# Designing a minibinder for an Owenweeksia thioesterase

The target is a putative thioesterase from Owenweeksia hongkongensis, possibly one domain of it. Its site combines an exposed strand edge, the following loop and a neighbouring helix.

Target sequence: MTAKHSISFTVRDSEIDDMGHVNNVVYLKWVQDVAISHWYSVAEPDDLENYKWVVRRHELDYLKAAMPNDIITATTWIESLEGVSSIRMVEIKRGDTILAKAKTTWIMLDAKTGRPARVTQKMQDSFLI

Starting binder, 80 residues: MPTIDELAELLKRYIEERPDKYIDLEDIQSLAARYLGFGERLIIELDPDFDEETGKWTYKVRLILERGGKSEEAEFEYTK

Predicted structure:
């Protein structure tokens, strides 16, 4: 069973550019929104206090335009969570149509020292199931 | 049409106008999106380095733009 997390929302008027469709920059915001939502839905209180994540690498494929009143589903899952890093996948969809895909490599840091910290077995159990 | 180097300069200036802000991928994408079409890929790499003596972070930012089977690269640094 893949541990996937999803949020759904309708495109906001503020996200539409002068050309009548969603500004391309907004897709990255949606990618971040679902990743944050997933983290807060799974993370333990101690993890929130003790660790922070920074981006090491981000890949985003722009595939199709999102339009006014589209209902967007953002789905995310962790592809890899080991060592000091994770690889997170995101798909941005309208119905069955993929509008954008993201692959983000995150490095976990100890919140106090700022140094890379190893992911715990508990985190792996929580995010990869 | 801006070159990848011109895009990197635009992004660097945008970041420098926002002192104390942690670099947000949304900020990078907002400028880059003007020059991307569908079917293209933007890759952003951030390599953070913490200077314990100043208490500041230096970020090496590498941009890779993939178009039509080819890639262009540029990089810059900033400290916050």
């Amino acid at each position: 069973m893949t541990a996937k997390h999803s949020i759904s929302f309708t495109v906001r008027d503020s996200e539409i550019d002068d050309m009548g469709h969603v500004n391309n920059v907004v897709y990255l915001k949606w990618v971040q929104d679902v990743a944050i939502s997933h983290w807060y839905s799974v993370a333990e209180p101690d993890d929130l206090e003790n660790y922070k994540w920074v981006v090491r690498r981000h890949e985003l494929d722009y595939l199709k335009a999102a339009m006014p009143n589209d209902i967007i589903t953002a789905t995310t899952w962790i592809e890899s969570l080991e060592g000091v890093s994770s690889i997170r996948m995101v798909e941005i969809k309208r119905g069955d149509t993929i509008l954008a895909k993201a692959k983000t490599t995150w490095i976990m840091l100890d919140a106090k020292t700022g140094r890379p910290a190893r992911v715990t077995q508990k985190m792996q159990d929580s995010f990869l199931i | 049409m801006p070159t990848i180097d011109e895009l990197a300069e635009l992004l660097k200036r945008y970041i420098e106008e926002r002192p104390d802000k942690y670099i947000d991928l949304e900020d990078i994408q907002s400028l880059a999106a003007r020059y991307l079409g569908f079917g293209e890929r933007l890759i952003i790499e951030l390599d953070p380095d913490f200077d314990e003596e100043t208490g500041k972070w230096t970020y090496k930012v590498r941009l890779i733009l993939e178009r039509g089977g080819k890639s262009e690269e540029a990089e810059f640094e900033y400290t916050k």

The binder's first strand pairs with the target's backbone from Arg56 to Tyr62, while its second helix lies against target Asn24, Val25 and Leu28. All structures and outcomes here are computed predictions, untested by experiment. Each variant is compared with the parent sequence, the best design up to that point.

## F38D

Q: Binder Phe38, in a loop, rests against target Tyr27, Tyr62, Leu63, Lys64 and Ala65. Does F38D improve, impair or maintain binding?

A: It is predicted to impair binding. The binder cannot be placed reliably, so the new contacts are unknown. A short, charged side chain probably suits this largely nonpolar patch poorly.

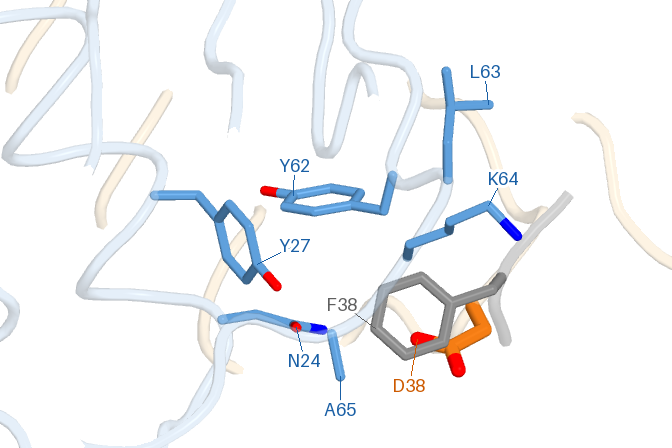
F38D, with the old side chain gray, the new one orange and target residues, including Tyr27 and Tyr62, blue. These views use one predicted model apiece and draw its polar contacts as dashes; some don't hold up in repeat predictions, and the text doesn't count them.

## F38S

Q: Does F38S, which offers the same patch a small, uncharged serine, strengthen the binder's hold?

A: No, predicted binding gets weaker, again without a dependable placement. This suggests that losing nonpolar bulk is costly even when no charge is added.

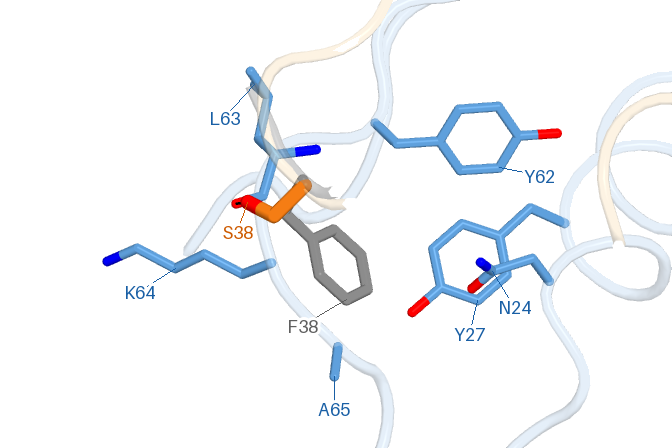
F38S beside target Tyr27, Tyr62 and Leu63.

## F38Y

Q: F38Y adds a hydroxyl to the ring on that patch. Does this variant bind more tightly than the parent sequence?

A: No, modelled binding is essentially unchanged. Tyrosine misses target Tyr27 but still covers Tyr62 through Ala65, which apparently suffices. Phe38 stays.

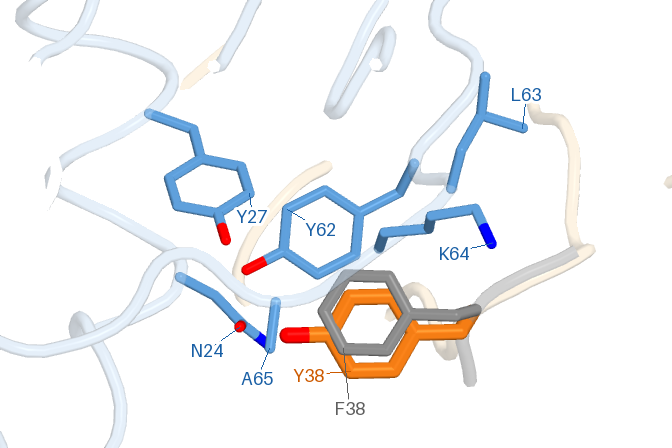
F38Y with target Tyr27 and Tyr62 through Ala65.

## E52A

Q: Binder Glu52, in another loop, forms a salt bridge with target Arg115. Does E52A push affinity up or down?

A: Neither, the prediction suggests. Alanine makes no lasting target contact, so the bridge probably contributes little, as is common for charge pairs exposed to water.

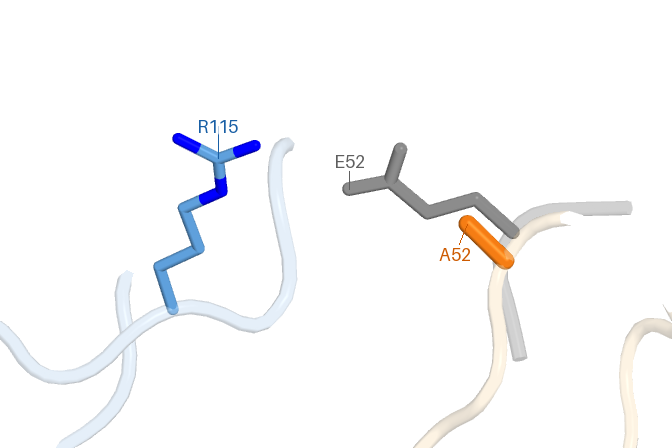
E52A and target Arg115.

## E52S

Q: E52S replaces the same partner of target Arg115 with serine. Which binds more strongly, variant or parent sequence?

A: Neither; their predictions look equivalent. Serine also finds no steady partner, another sign that the bridge is dispensable. Glu52 stays.

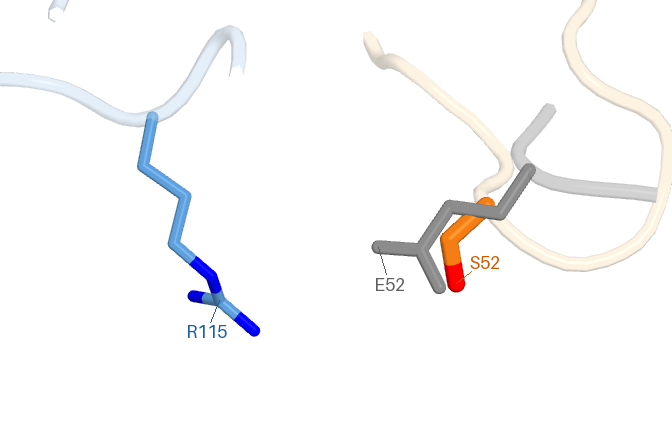
E52S and target Arg115.

## E40D

Q: Binder Glu40, in the first strand, shares a backbone hydrogen bond with target Tyr62. Does shortening its side chain with E40D improve, impair or maintain binding?

A: Predicted binding improves greatly, and this variant becomes the parent sequence. Asp40 keeps the same bond. Elsewhere, binder Leu25 gains packing against target Arg56 and Arg57, binder Glu26 gains a hydrogen bond to target Gln32, and the Glu52 bridge disappears. The binder may settle differently, but the contacts at position 40 do not explain why.

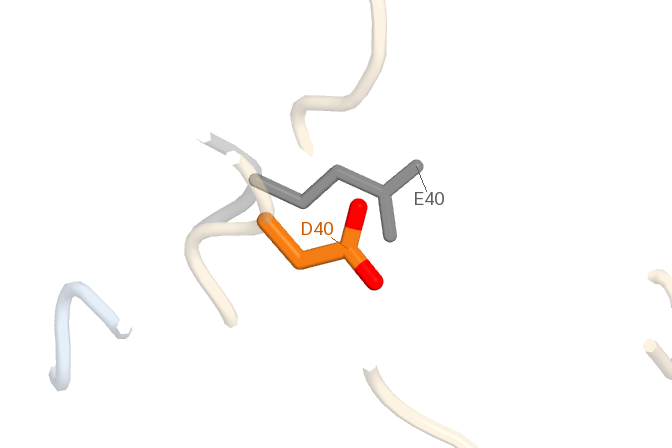
E40D, with no target residue near enough to draw.

## A33Y

Q: Binder Ala33, in the second helix, sits against target Asn24 and Val25. Does A33Y strengthen the hold?

A: No, computed binding gets weaker. Tyrosine keeps those neighbours, reaches target Tyr27, Leu28, His58 and Leu60, and makes hydrogen bonds to His58 and, through the backbone, Asn24. However, binder Leu25 loses target Arg56, Arg57 and His58. The large ring seems to win its contacts at the expense of others along the helix.

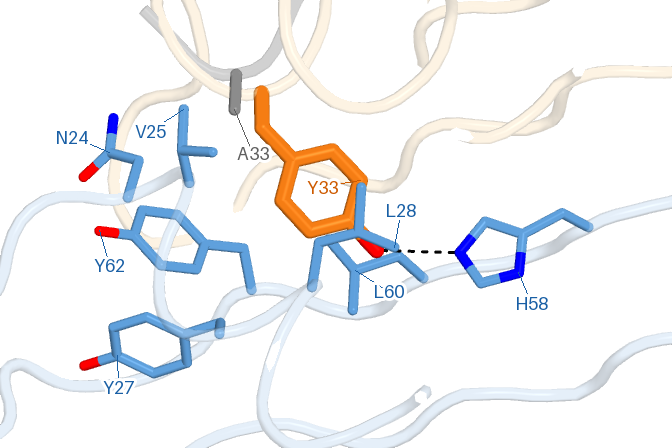
A33Y among target Asn24, Val25, Leu28, His58 and Leu60.

## L36M

Q: Binder Leu36, in the loop after that helix, touches target Tyr62 and makes a backbone hydrogen bond to Asn24. Does the L36M variant bind more tightly?

A: Yes, it is predicted to, and L36M joins E40D in the parent sequence. Met36 keeps both contacts, while binder Ala33 gains a backbone hydrogen bond to target Asn24. Flexible, unbranched methionine may let the end of the helix fit more closely.

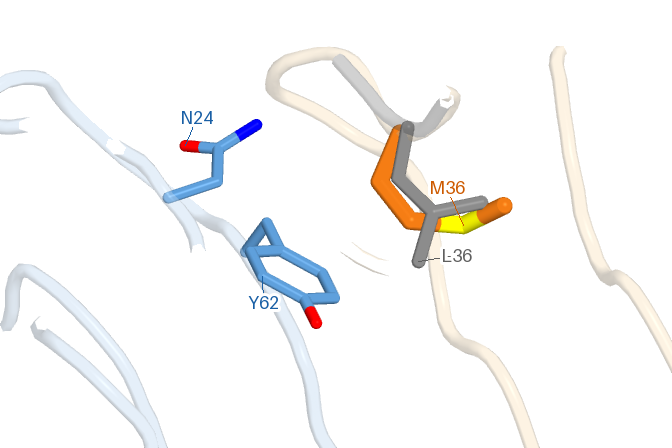
L36M beside target Asn24 and Tyr62.

## L25Y

Q: Binder Leu25, in the second helix, lies across target Val55, Arg56, Arg57 and His58. Does L25Y move affinity up or down?

A: Neither direction, by the prediction. Tyrosine retains only Val55 and His58, and binder Glu26 loses its packing against target Gln32 and Val55. The two retained contacts may be the ones that matter at position 25. Leu25 stays.

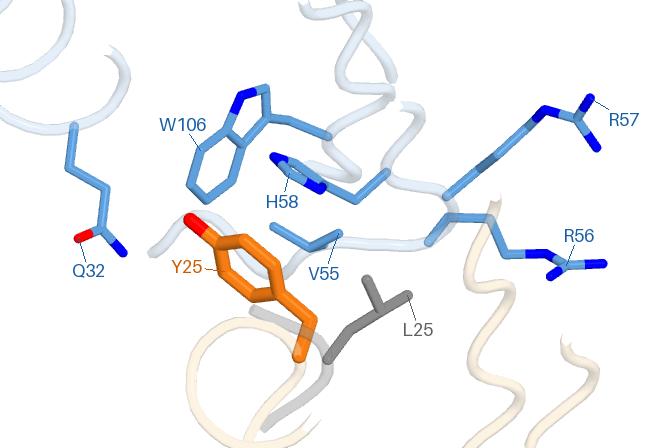
L25Y with target Gln32 and Val55 through His58.

## A33G

Q: Binder Ala33 now has its backbone bond to target Asn24 as well as packing against Asn24 and Val25. A33G removes its methyl group. Which binds more strongly, variant or parent sequence?

A: The parent sequence, by a wide predicted margin. Glycine only grazes target Asn24, Val25 and Tyr62. Binder Phe38 picks up Asn24, but binder Leu25 loses target Arg56 and Arg57, and binder Glu26 loses Val55. Glycine probably both leaves a gap and loosens the helix.

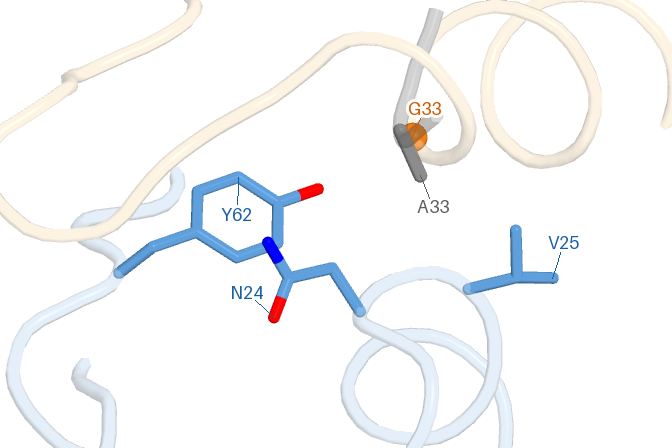
A33G near target Asn24, Val25 and Tyr62.

## I23V

Q: Binder Ile23, in a loop, has no persistent target contact. Does I23V improve, impair or maintain binding?

A: It is expected to maintain binding. Valine does not engage the target either, so trimming one carbon presumably leaves the interface alone. Ile23 stays.

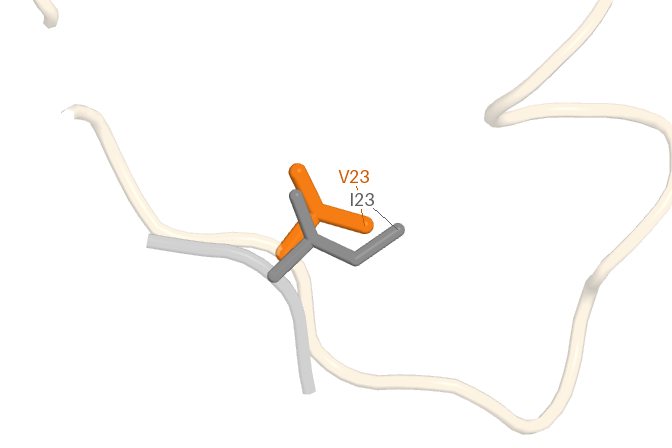
I23V, with no target residue within drawing distance.

## A33Y with Met36 present

Q: Binder Ala33 still nestles against target Asn24 and Val25, with a backbone bond to Asn24. Does A33Y strengthen the hold now that the parent sequence carries L36M?

A: No, predicted binding gets much weaker. Tyrosine meets target Leu28, His58 and Leu60 and hydrogen-bonds to His58, but gives up Asn24 and Val25. Binder Arg41 gains a salt bridge to target Glu59, while binder Leu25 again loses Arg56 through His58. With glycine also faring poorly, this position appears to need a side chain, but a small one.

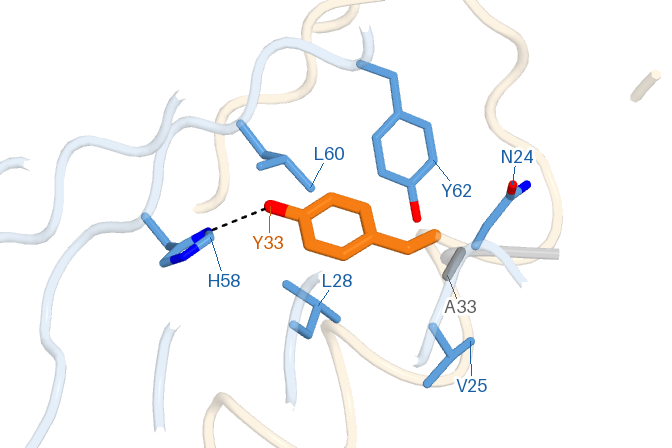
A33Y with target Asn24, Leu28, His58 and Leu60.

## E26R

Q: Binder Glu26, in the second helix, hydrogen-bonds to target Gln32 and leans on Gln32 and Val55. E26R reverses its charge. Does the variant bind more tightly?

A: No; modelled binding is weaker. Arginine keeps both interactions with Gln32 but loses Val55, and binder Leu25 loses target Arg56 and His58. A longer, positive side chain may sit poorly near this arginine-bearing target strand and disturb its neighbour.

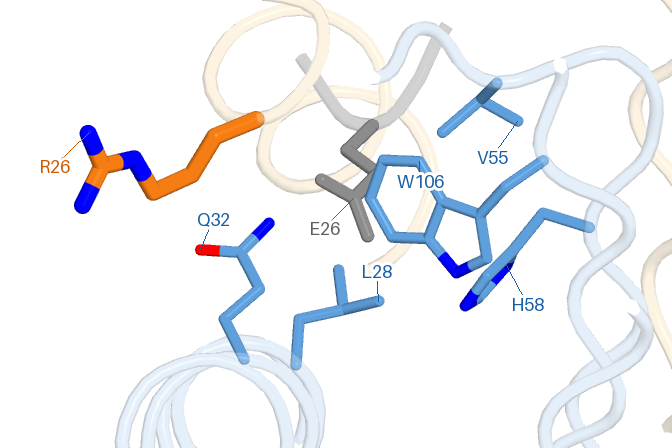
E26R near target Gln32, Val55 and His58.

## D40M

Q: Binder Asp40 pairs backbone to backbone with target Tyr62. Does D40M send affinity up or down?

A: Neither, as computed. Methionine keeps the bond, which needs no particular side chain. The earlier gain may therefore owe more to removing glutamate than to anything special about aspartate. Asp40 stays.

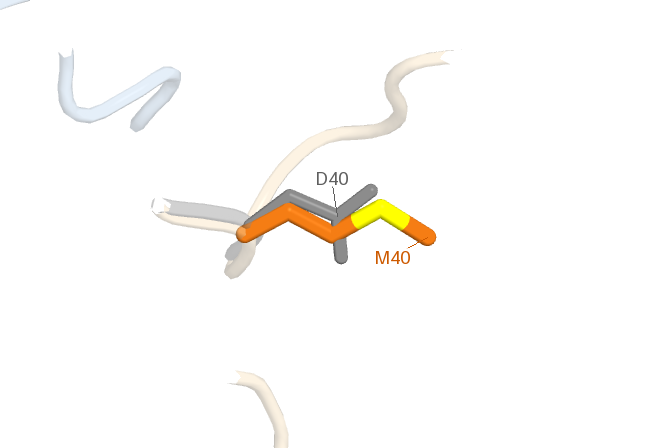
D40M, with no target residue close enough to show.

## G37Q

Q: Binder Gly37, in the loop before the first strand, just brushes target Asn24 and Tyr62. Which binds more strongly, G37Q or the parent sequence?

A: Neither; they are predicted to be equivalent. Glutamine only skims Tyr62, so the added side chain seems to find little to hold. Gly37 stays.

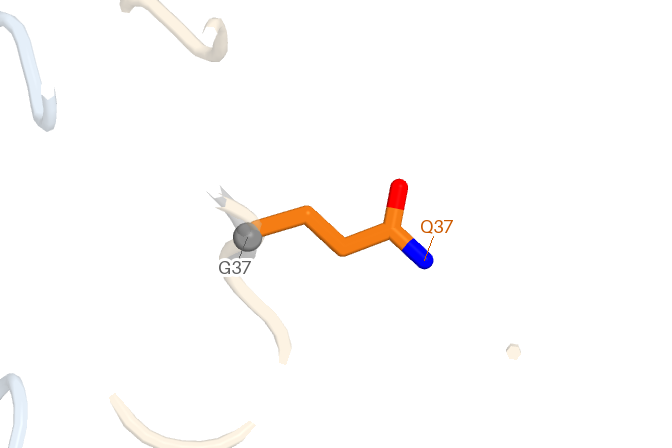
G37Q, with no target residue near enough to appear.

## F38M

Q: Binder Phe38 now contacts target His21, Tyr27 and Tyr62 through Ala65. Does F38M improve, impair or maintain binding?

A: It likely maintains predicted binding, although methionine reaches only Tyr62, Leu63 and Lys64. Taken together, the variants here suggest that nonpolar bulk matters and that an aromatic ring is optional. Phe38 stays.

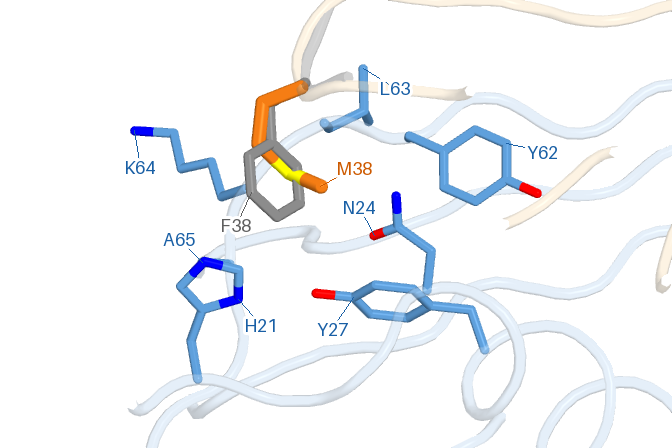
F38M among target His21, Tyr27, Tyr62, Leu63 and Lys64.

## R41K

Q: Binder Arg41, in the first strand, lies against target Asp61 and forms a salt bridge with it. Does R41K strengthen the hold?

A: No, computed binding stays roughly where it is. Lysine touches both Asp61 and Glu59 on the target and moves the bridge to Glu59, apparently an even trade. Arg41 stays.

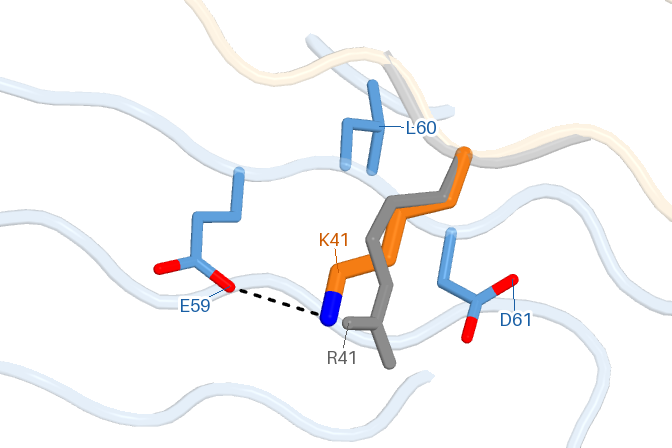
R41K opposite target Glu59, Leu60 and Asp61.

## What this target wants from a binder

The best design carries E40D and L36M. Its interface is confidently modelled, and it is predicted to bind far better than the starting design.

Final sequence: MPTIDELAELLKRYIEERPDKYIDLEDIQSLAARYMGFGDRLIIELDPDFDEETGKWTYKVRLILERGGKSEEAEFEYTK

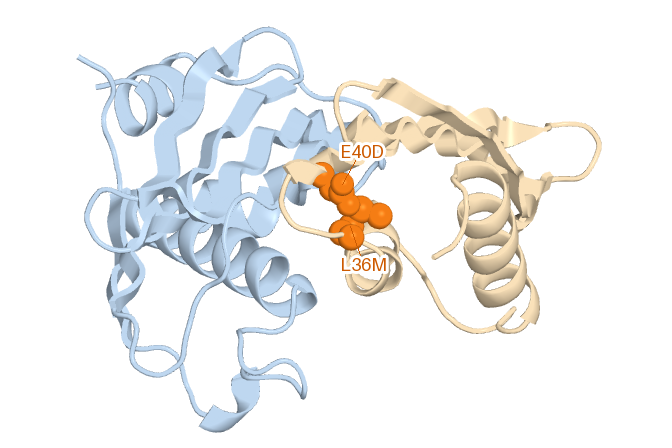
The final complex, with the target pale blue, the binder pale orange and the substituted Met36 and Asp40 side chains as orange spheres.

The predictions favor a binder strand, residues 39 to 46, that pairs with the backbone of target Arg56, His58, Leu60 and Tyr62. Along it, aspartate or methionine does better than glutamate at position 40, and either arginine or lysine at 41 complements the target's acidic residues. Binder Ile43 and Glu45 meet target Arg57, though neither is varied here.

Beside the strand, they favor a closely fitted helix and loop: leucine or tyrosine at binder position 25, glutamate over arginine at 26, alanine at 33, methionine over leucine at 36, and a large, mostly nonpolar side chain at 38. Positions 23, 37 and 52 appear indifferent to the substitutions tried.

The substitutions to avoid, on these predictions, are small polar or acidic residues at 38, glycine or tyrosine at 33, and arginine at 26. Extra contacts at one position seem to be of little use when they unsettle the packing of its neighbours.